Scientist: The target is the PTS HPr component phosphorylation site from Bacillota.

Target sequence: MVKRNIVLGNVANVQEFNRICGHMDFDVDLAQGKYLVDAKSIMGIFSLDMEKPLELCANTNDEALIDEKFKAFIQ

Starting antibody Fv, numbered sequentially along each chain: VH: EVQLVQSGAEVKKPGSSVKVSCKASGGTISNYLISWVRQAPGQGLEWMGGIIPIIDTTNYAQKFQGRVTITADESTSTAYMELSSLRSEDTAVYYCARNHSDGLLTLASWGQGTLVTVSS VL: NFMLTQPHSVSESPGKTVTISCTRSSGSIERKGVYWYQQRPGSAPTTVIYRNDERPSGVPDRFSGSIDSSSNSASLTISGLKTEDEADYYCQSIDFSLDTIVFGGGTKLTVL

In silico complex, binder last:
């Protein structure tokens, strides 16, 4: 499990983030406090407060892939 | 607070279509989920679908896929739901609803409802 | 996809406590966000609980929400029942796999 702190902030970033998640061969979740949503679900992402930090939770061991693909969002 | 005002009641024949409008005032619809929920007489709430206008993303409940079309006009802050091939079991009150400004999928603001009666 | 099952009706006396259950048929209910709506006759629904246990401004603290992971269910609890609480109550969650909203079947609360 690879975890990174991210911020999405705006609708354009949400769309790009969701698009990248959709191409991953593994589960990608977003955590915010006690909530966990499927990052491949656009409605899931909109259920969170996107102006505040989120935790990306990727079900992979490939840290380099996550850092490369999600670089624009990682804090 | 946003107010959602829907178009008036309609009486329709089987096989026709209905298009219900939902105009927002005191707020925007662009970056919110606008949902359509119906309620047949004496029955529960049934989510039909929704739209996030700024990204032009629509999602429909499987039951209504192929019969419902949800659209939005951001310039007038108005959402629309069109239901085709009407049957008597489509007689219901149709609500629109918008989520709150904090990005939660709570259906926080509801329109007044639009009664659609389908009868021969 | 999944269903949310609620009892068809519940009743209780004024001043007492009632609990309305909402059971998810498949997939875990935990951390998914469960929302509760009150609907009085002739009116649009209003939110009484969002995100499992949070109350909107203006909702009395005698309304509370909880999750029970062992039964895969959510509960709405109303203590100190008043006659004005007589209404239909709906739970709601999100189907993230289909990107859809799911309502429970609704519960008619009678205050006798």

Colleague: All structures and binding outcomes here are computed, not measured.

Scientist: The first trial is heavy T57I with light E54K. Thr57 grazes target Ile42, and Glu54 hydrogen-bonds to target Tyr35. What happens?

Colleague: The pair is predicted to be neutral, so the start remains the reference. Ile57 rests against target Ile42, while Lys54 has no lasting contact. A hydrophobic gain may offset the lost hydrogen bond.

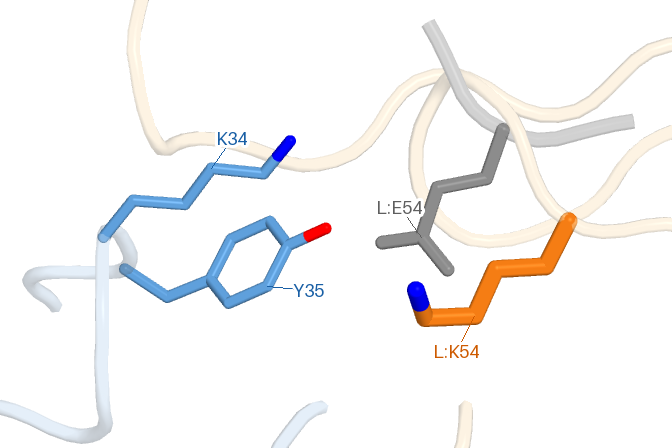
Light E54K near target Lys34 and Tyr35, with the old side chain gray, the new orange and target residues blue. Only one of the repeated predictions is pictured each time, with dashes for its possible hydrogen bonds; a bond that most other predictions lack is treated as absent in the text.

Scientist: And heavy L104M with light F96E? Leu104 brushes target Phe46 and Ser47; Phe96 lies against target Val37, Asp38, Ser41 and Gly44.

Colleague: The modelled interaction gets stronger, making this the reference. Met104 stays peripheral, but Glu96 and light Lys32 hydrogen-bond to the target backbone at Asp38 and Leu36, respectively. That exposed backbone may suit polar partners, though neither edit is isolated.

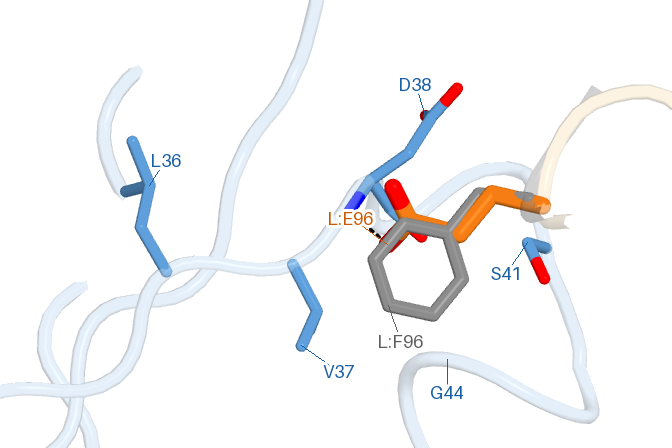
Light F96E beside target Leu36, Val37, Asp38 and Ser41.

Scientist: What about heavy L33M with light D99T? Leu33 touches target Met43 and Phe46. Asp99 hydrogen-bonds to target Ser41 and the backbone of Ile42 and Met43.

Colleague: The modelled interface deteriorates sharply, leaving no reliable pose to inspect. Aspartate suits the free backbone amides at the start of a helix, and threonine probably cannot replace it, although the heavy edit may contribute.

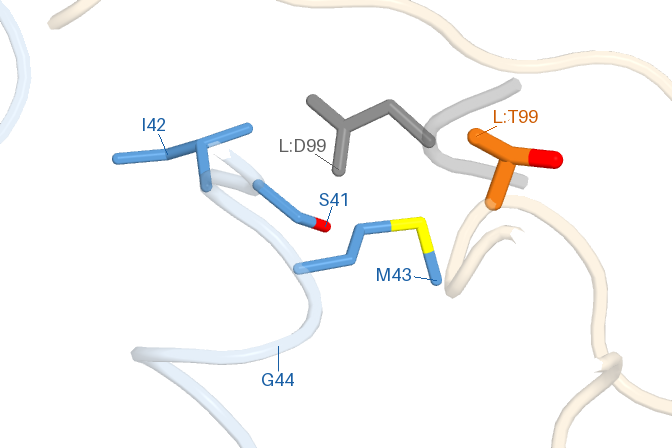
Light D99T beside target Ser41, Ile42 and Met43.

Scientist: Next is heavy I52L with light I94Q. Ile52 contacts target Phe46, while Ile94 skims target Met43, Gly44 and Ser47.

Colleague: That is predicted to be deleterious. Leu52 still meets target Phe46, but heavy Leu33 no longer does, and the salt bridge from light Asp53 to target Lys34 goes. Gln94 finds no steady partner, perhaps being too polar here.

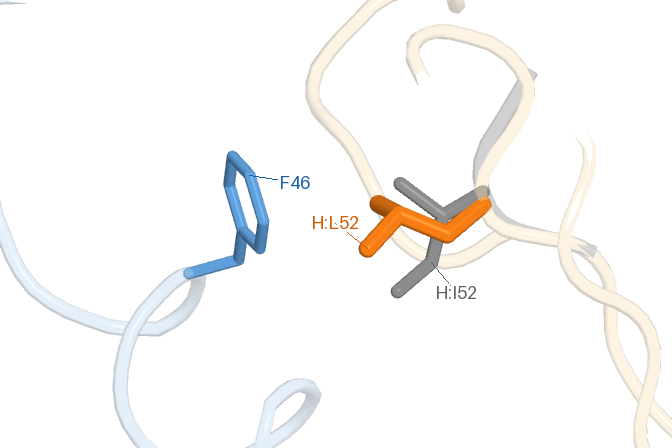
Heavy I52L near target Phe46, with the old binder overlaid on the new pose.

Scientist: How does light R51F/E96D fare? Arg51 touches target Tyr35 and bonds to it through its own backbone; Glu96 contacts target Val37, Asp38 and Ser41.

Colleague: The modelled interaction gets weaker. Phe51 lies against target Lys34 and Tyr35. Asp96 keeps the bond to target Asp38 but leaves Val37, and light Lys32 loses its backbone bond. The shorter side chain may shift neighboring loops, or Arg51 may be missed.

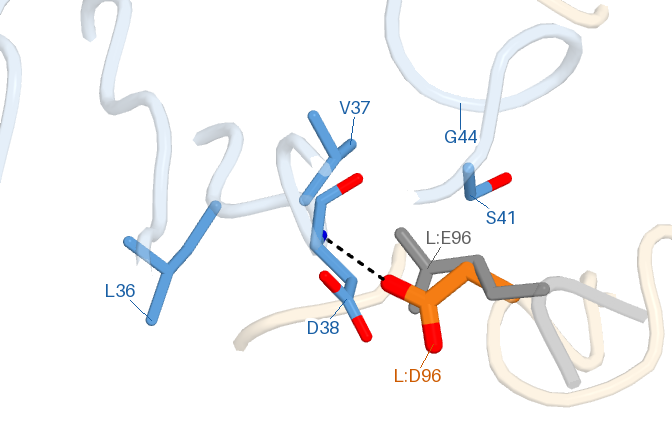
Light E96D beside target Val37, Asp38 and Ser41.

Scientist: Then heavy I52V/D102S? Ile52 sits against target Phe46, and Asp102 lies near target Asp49.

Colleague: The modelled interface improves, and both edits enter the reference. Val52 retains target Phe46, which heavy Met104 now also engages. Ser102 only grazes target Asp49, so relief of charge repulsion is a plausible reason.

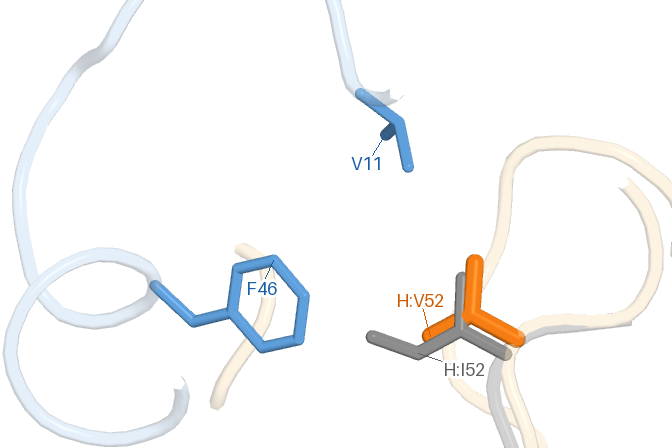
Heavy I52V beside target Val11 and Phe46.

Scientist: Take heavy M104I with light E96H. Met104 contacts target Val11 and Phe46; Glu96 bonds to the target Asp38 backbone.

Colleague: These are predicted to be strongly deleterious. Ile104 makes only glancing contacts. His96 reaches target Ser41 and Gly44, but the bonds to the target backbone at Asp38 and Leu36 disappear. Both patches probably suffer.

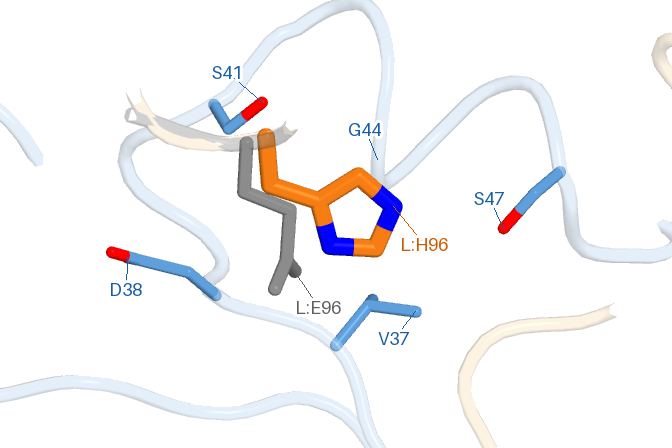
Light E96H near target Asp38, Ser41 and Gly44.

Scientist: What of light K32Y/I94G? Lys32 bonds to the target Leu36 backbone, and Ile94 lightly touches target Met43, Gly44 and Ser47.

Colleague: The modelled interaction gets much weaker. Tyr32 loses that bond and merely brushes target Gly44 and Ser47, while Gly94 has no stable contact. Heavy contacts with target Val11 and Phe46 also thin out, suggesting a wider shift.

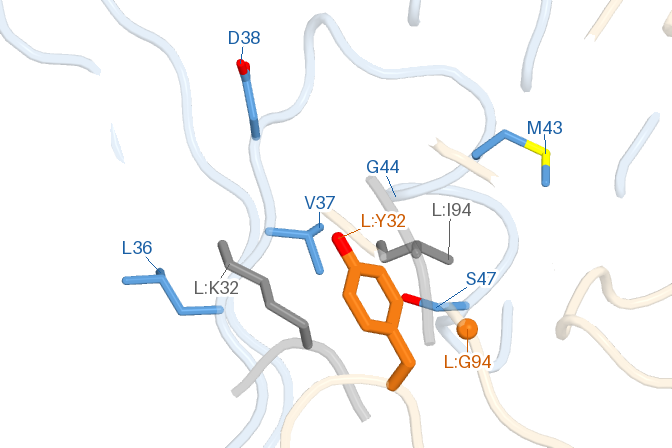
Light K32Y/I94G near target Leu36, Met43, Gly44 and Ser47.

Scientist: And light E30I/Y35H? Glu30 skims target Lys34 and Tyr35, while light Tyr35 grazes target Ser47.

Colleague: Here the modelled interface deteriorates. Neither replacement holds a contact, and heavy Met104 leaves target Phe46, despite gains elsewhere. These rim residues may help position the loops, but the contacts give no clear explanation.

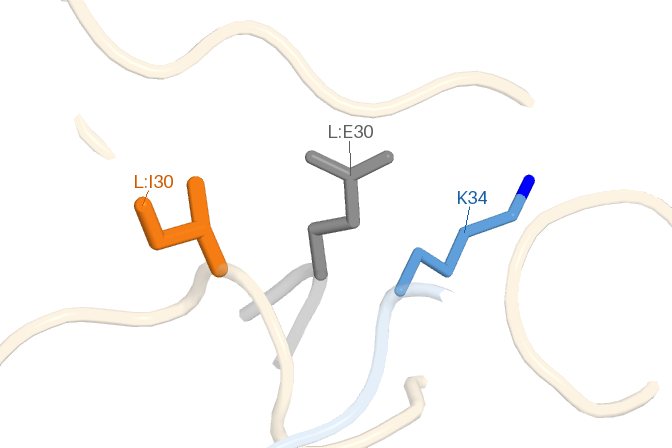
Light E30I near target Lys34.

Scientist: Now light V34A/I94L. Val34 has no steady target contact, and Ile94 just reaches target Met43, Gly44 and Ser47.

Colleague: The pair is predicted to be beneficial and joins the reference. Leu94 settles against target Met43 and Gly44, while Ala34 stays out of contact. Heavy Val52, Thr57 and Leu105 gain target Val11, Ile42 and Met43, respectively. Leucine's shape probably fits better, with alanine perhaps making room.

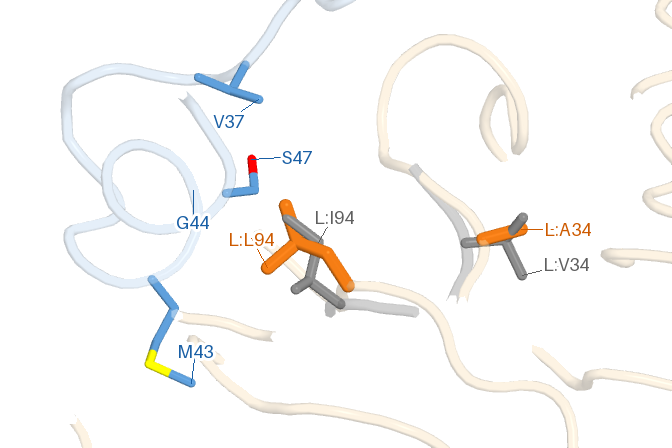
Light V34A/I94L near target Val37, Met43 and Gly44.

Scientist: What follows from heavy S101K/M104L? Ser101 has no lasting contact. Met104 touches target Val11, Phe46 and Met50, sharing a backbone hydrogen bond with Phe46.

Colleague: A weaker modelled interaction. Leu104 keeps all of that except target Val11, Lys101 finds no partner, and heavy Thr57 loses target Ile42. The contacts don't establish which edit is responsible.

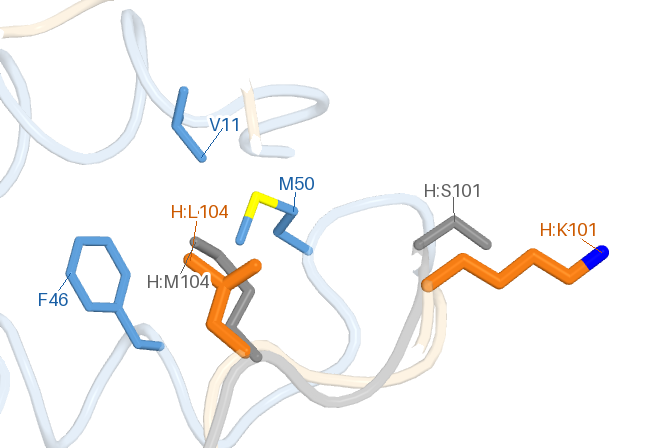
Heavy S101K/M104L near target Val11, Phe46 and Met50.

Scientist: And heavy V52Y/M104L? Both old residues contact target Val11 and Phe46.

Colleague: The modelled interface deteriorates greatly. Tyr52 touches target Phe46, while Leu104 retains only its backbone bond, and neither reaches target Val11. The bulky tyrosine may crowd this patch.

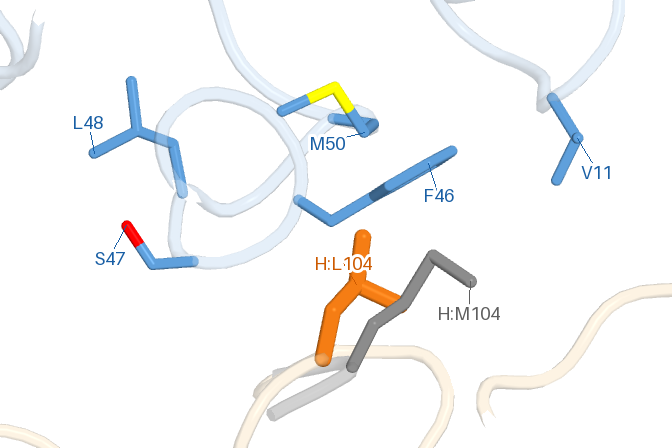
Heavy M104L near target Val11, Phe46 and Met50.

Scientist: How about heavy G103R/M104G? Gly103 brushes target Phe46, and Met104 spans target Val11, Phe46 and Met50.

Colleague: That is predicted to be highly deleterious. Arg103 holds no contact, and Gly104 only skims target Phe46 and Ser47. Moving the glycine removes a hydrophobic side chain and probably alters the loop's shape.

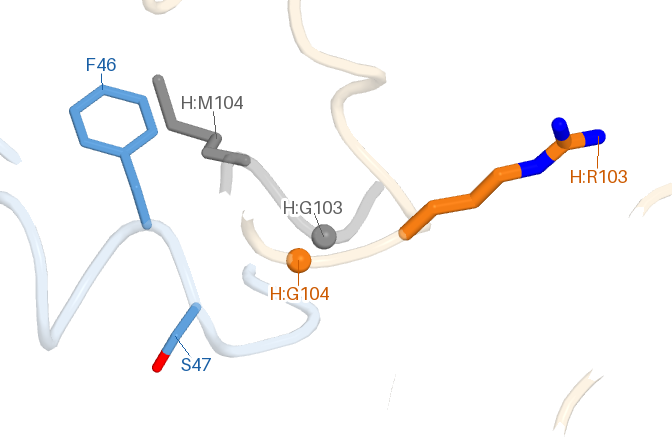
Heavy G103R/M104G near target Phe46 and Ser47, with the old binder overlaid on the new pose.

Scientist: Next, heavy N31M with light D99L. Asn31 grazes target Val11; Asp99 bonds to target Ser41 and the adjoining backbone.

Colleague: The modelled interaction gets far weaker, and the binder cannot be placed reliably. Leucine's side chain cannot accept those hydrogen bonds. Together with the threonine result, this suggests light Asp99 is an anchor, though both trials include another edit.

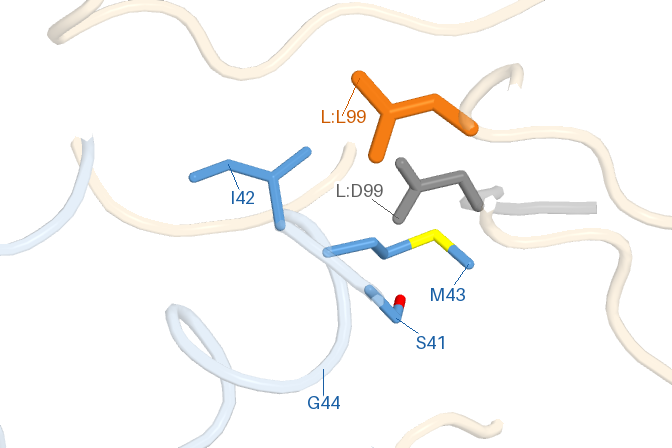
Light D99L beside target Ser41, Ile42 and Met43.

Scientist: What about heavy H100T with light E96Q? His100 has no steady contact; Glu96 meets target Val37, Asp38 and Ser41.

Colleague: The modelled interface is about as good as before, so the reference stands. Gln96 leaves target Val37 but keeps the bond to the Asp38 backbone. An acceptor of this length may matter more than the charge.

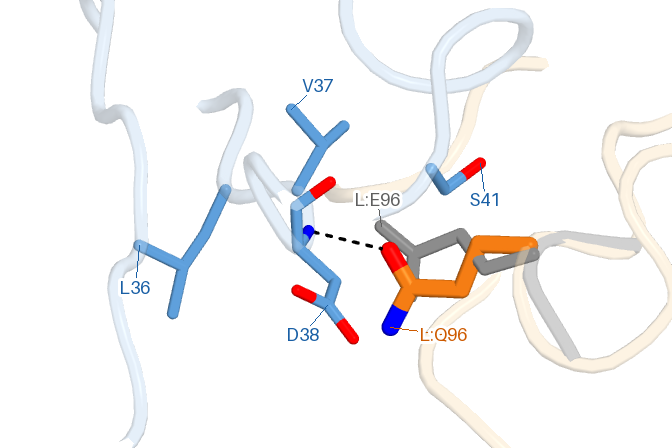
Light E96Q beside target Val37, Asp38 and Ser41.

Scientist: Consider heavy I55L with light R51W. Ile55 contacts target Val11 and Gln15. Arg51 hydrogen-bonds to target Gln32, Tyr35 and the Ser47 backbone.

Colleague: The combination is predicted to be severely deleterious. Trp51 meets target Tyr35 and Ser47 but drops the Gln32 and Tyr35 bonds. Leu55 adds target Phe46 but loses a backbone-mediated bond to Gln15. Extra packing apparently fails to replace these polar contacts.

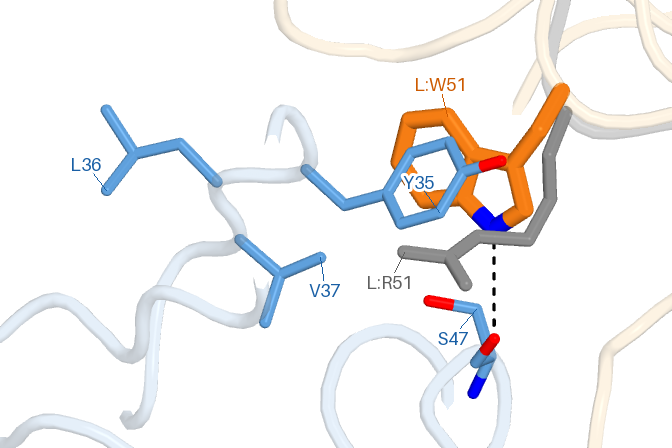
Light R51W near target Tyr35 and Ser47, with the old binder overlaid on the new pose.

Scientist: And heavy N99S/M104L? Asn99 has no stable contact, and Met104 lies against target Val11, Phe46 and Met50.

Colleague: The modelled interaction gets stronger, and both edits are kept. Leu104 retains target Phe46 and Met50, and heavy Ser102 gains target Glu51. Ser99 has no steady contact. Since M104L fares worse with other partners, Ser99 may help indirectly by shaping the loop.

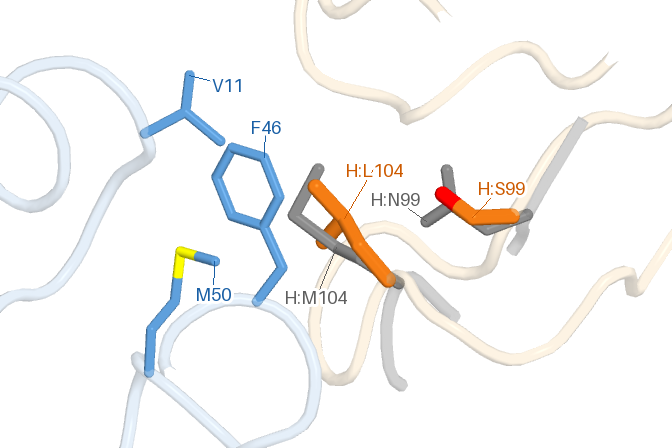
Heavy N99S/M104L near target Val11, Phe46 and Met50.

Scientist: Which design is best overall?

Colleague: This one, whose modelled interface is confident and far better than the start's. It carries heavy I52V/N99S/D102S and light V34A/I94L/F96E, with heavy 104 back to leucine.

Final sequence: VH: EVQLVQSGAEVKKPGSSVKVSCKASGGTISNYLISWVRQAPGQGLEWMGGIVPIIDTTNYAQKFQGRVTITADESTSTAYMELSSLRSEDTAVYYCARSHSSGLLTLASWGQGTLVTVSS VL: NFMLTQPHSVSESPGKTVTISCTRSSGSIERKGAYWYQQRPGSAPTTVIYRNDERPSGVPDRFSGSIDSSSNSASLTISGLKTEDEADYYCQSLDESLDTIVFGGGTKLTVL

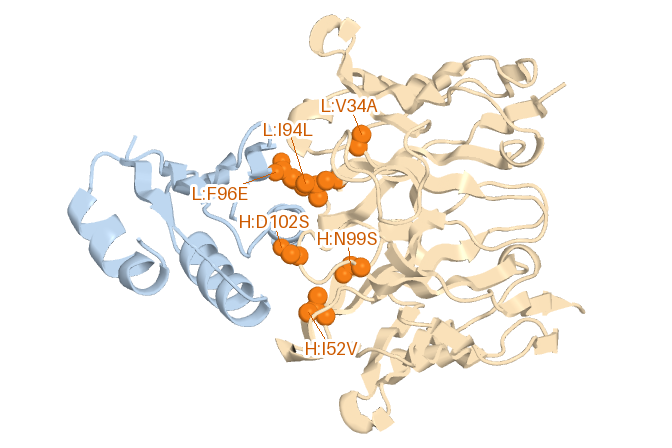
The final complex, with the target pale blue, the binder pale orange and side chains differing from the start as orange spheres.

Scientist: So what does this target want from a binder?

Colleague: The predictions favor polar partners for its exposed backbone: light Asp99 at target Ser41 to Met43, glutamate or perhaps glutamine at light 96 for target Asp38, and light Lys32 for target Leu36. Light Arg51 adds bonds to target Gln32 and Tyr35.

They also favor aliphatic side chains on its hydrophobic surface: light Leu94 and heavy Leu105 at target Met43, and heavy Val52, Ile55 and leucine or methionine at 104 around target Val11 and Phe46. Near target Asp49, they prefer a small neutral residue at heavy 102.

With the caution that every edit comes paired, they argue against an acid there, aromatics at heavy 52 or light 32 and 51, glycine at heavy 104 or light 94, and replacing light Asp99.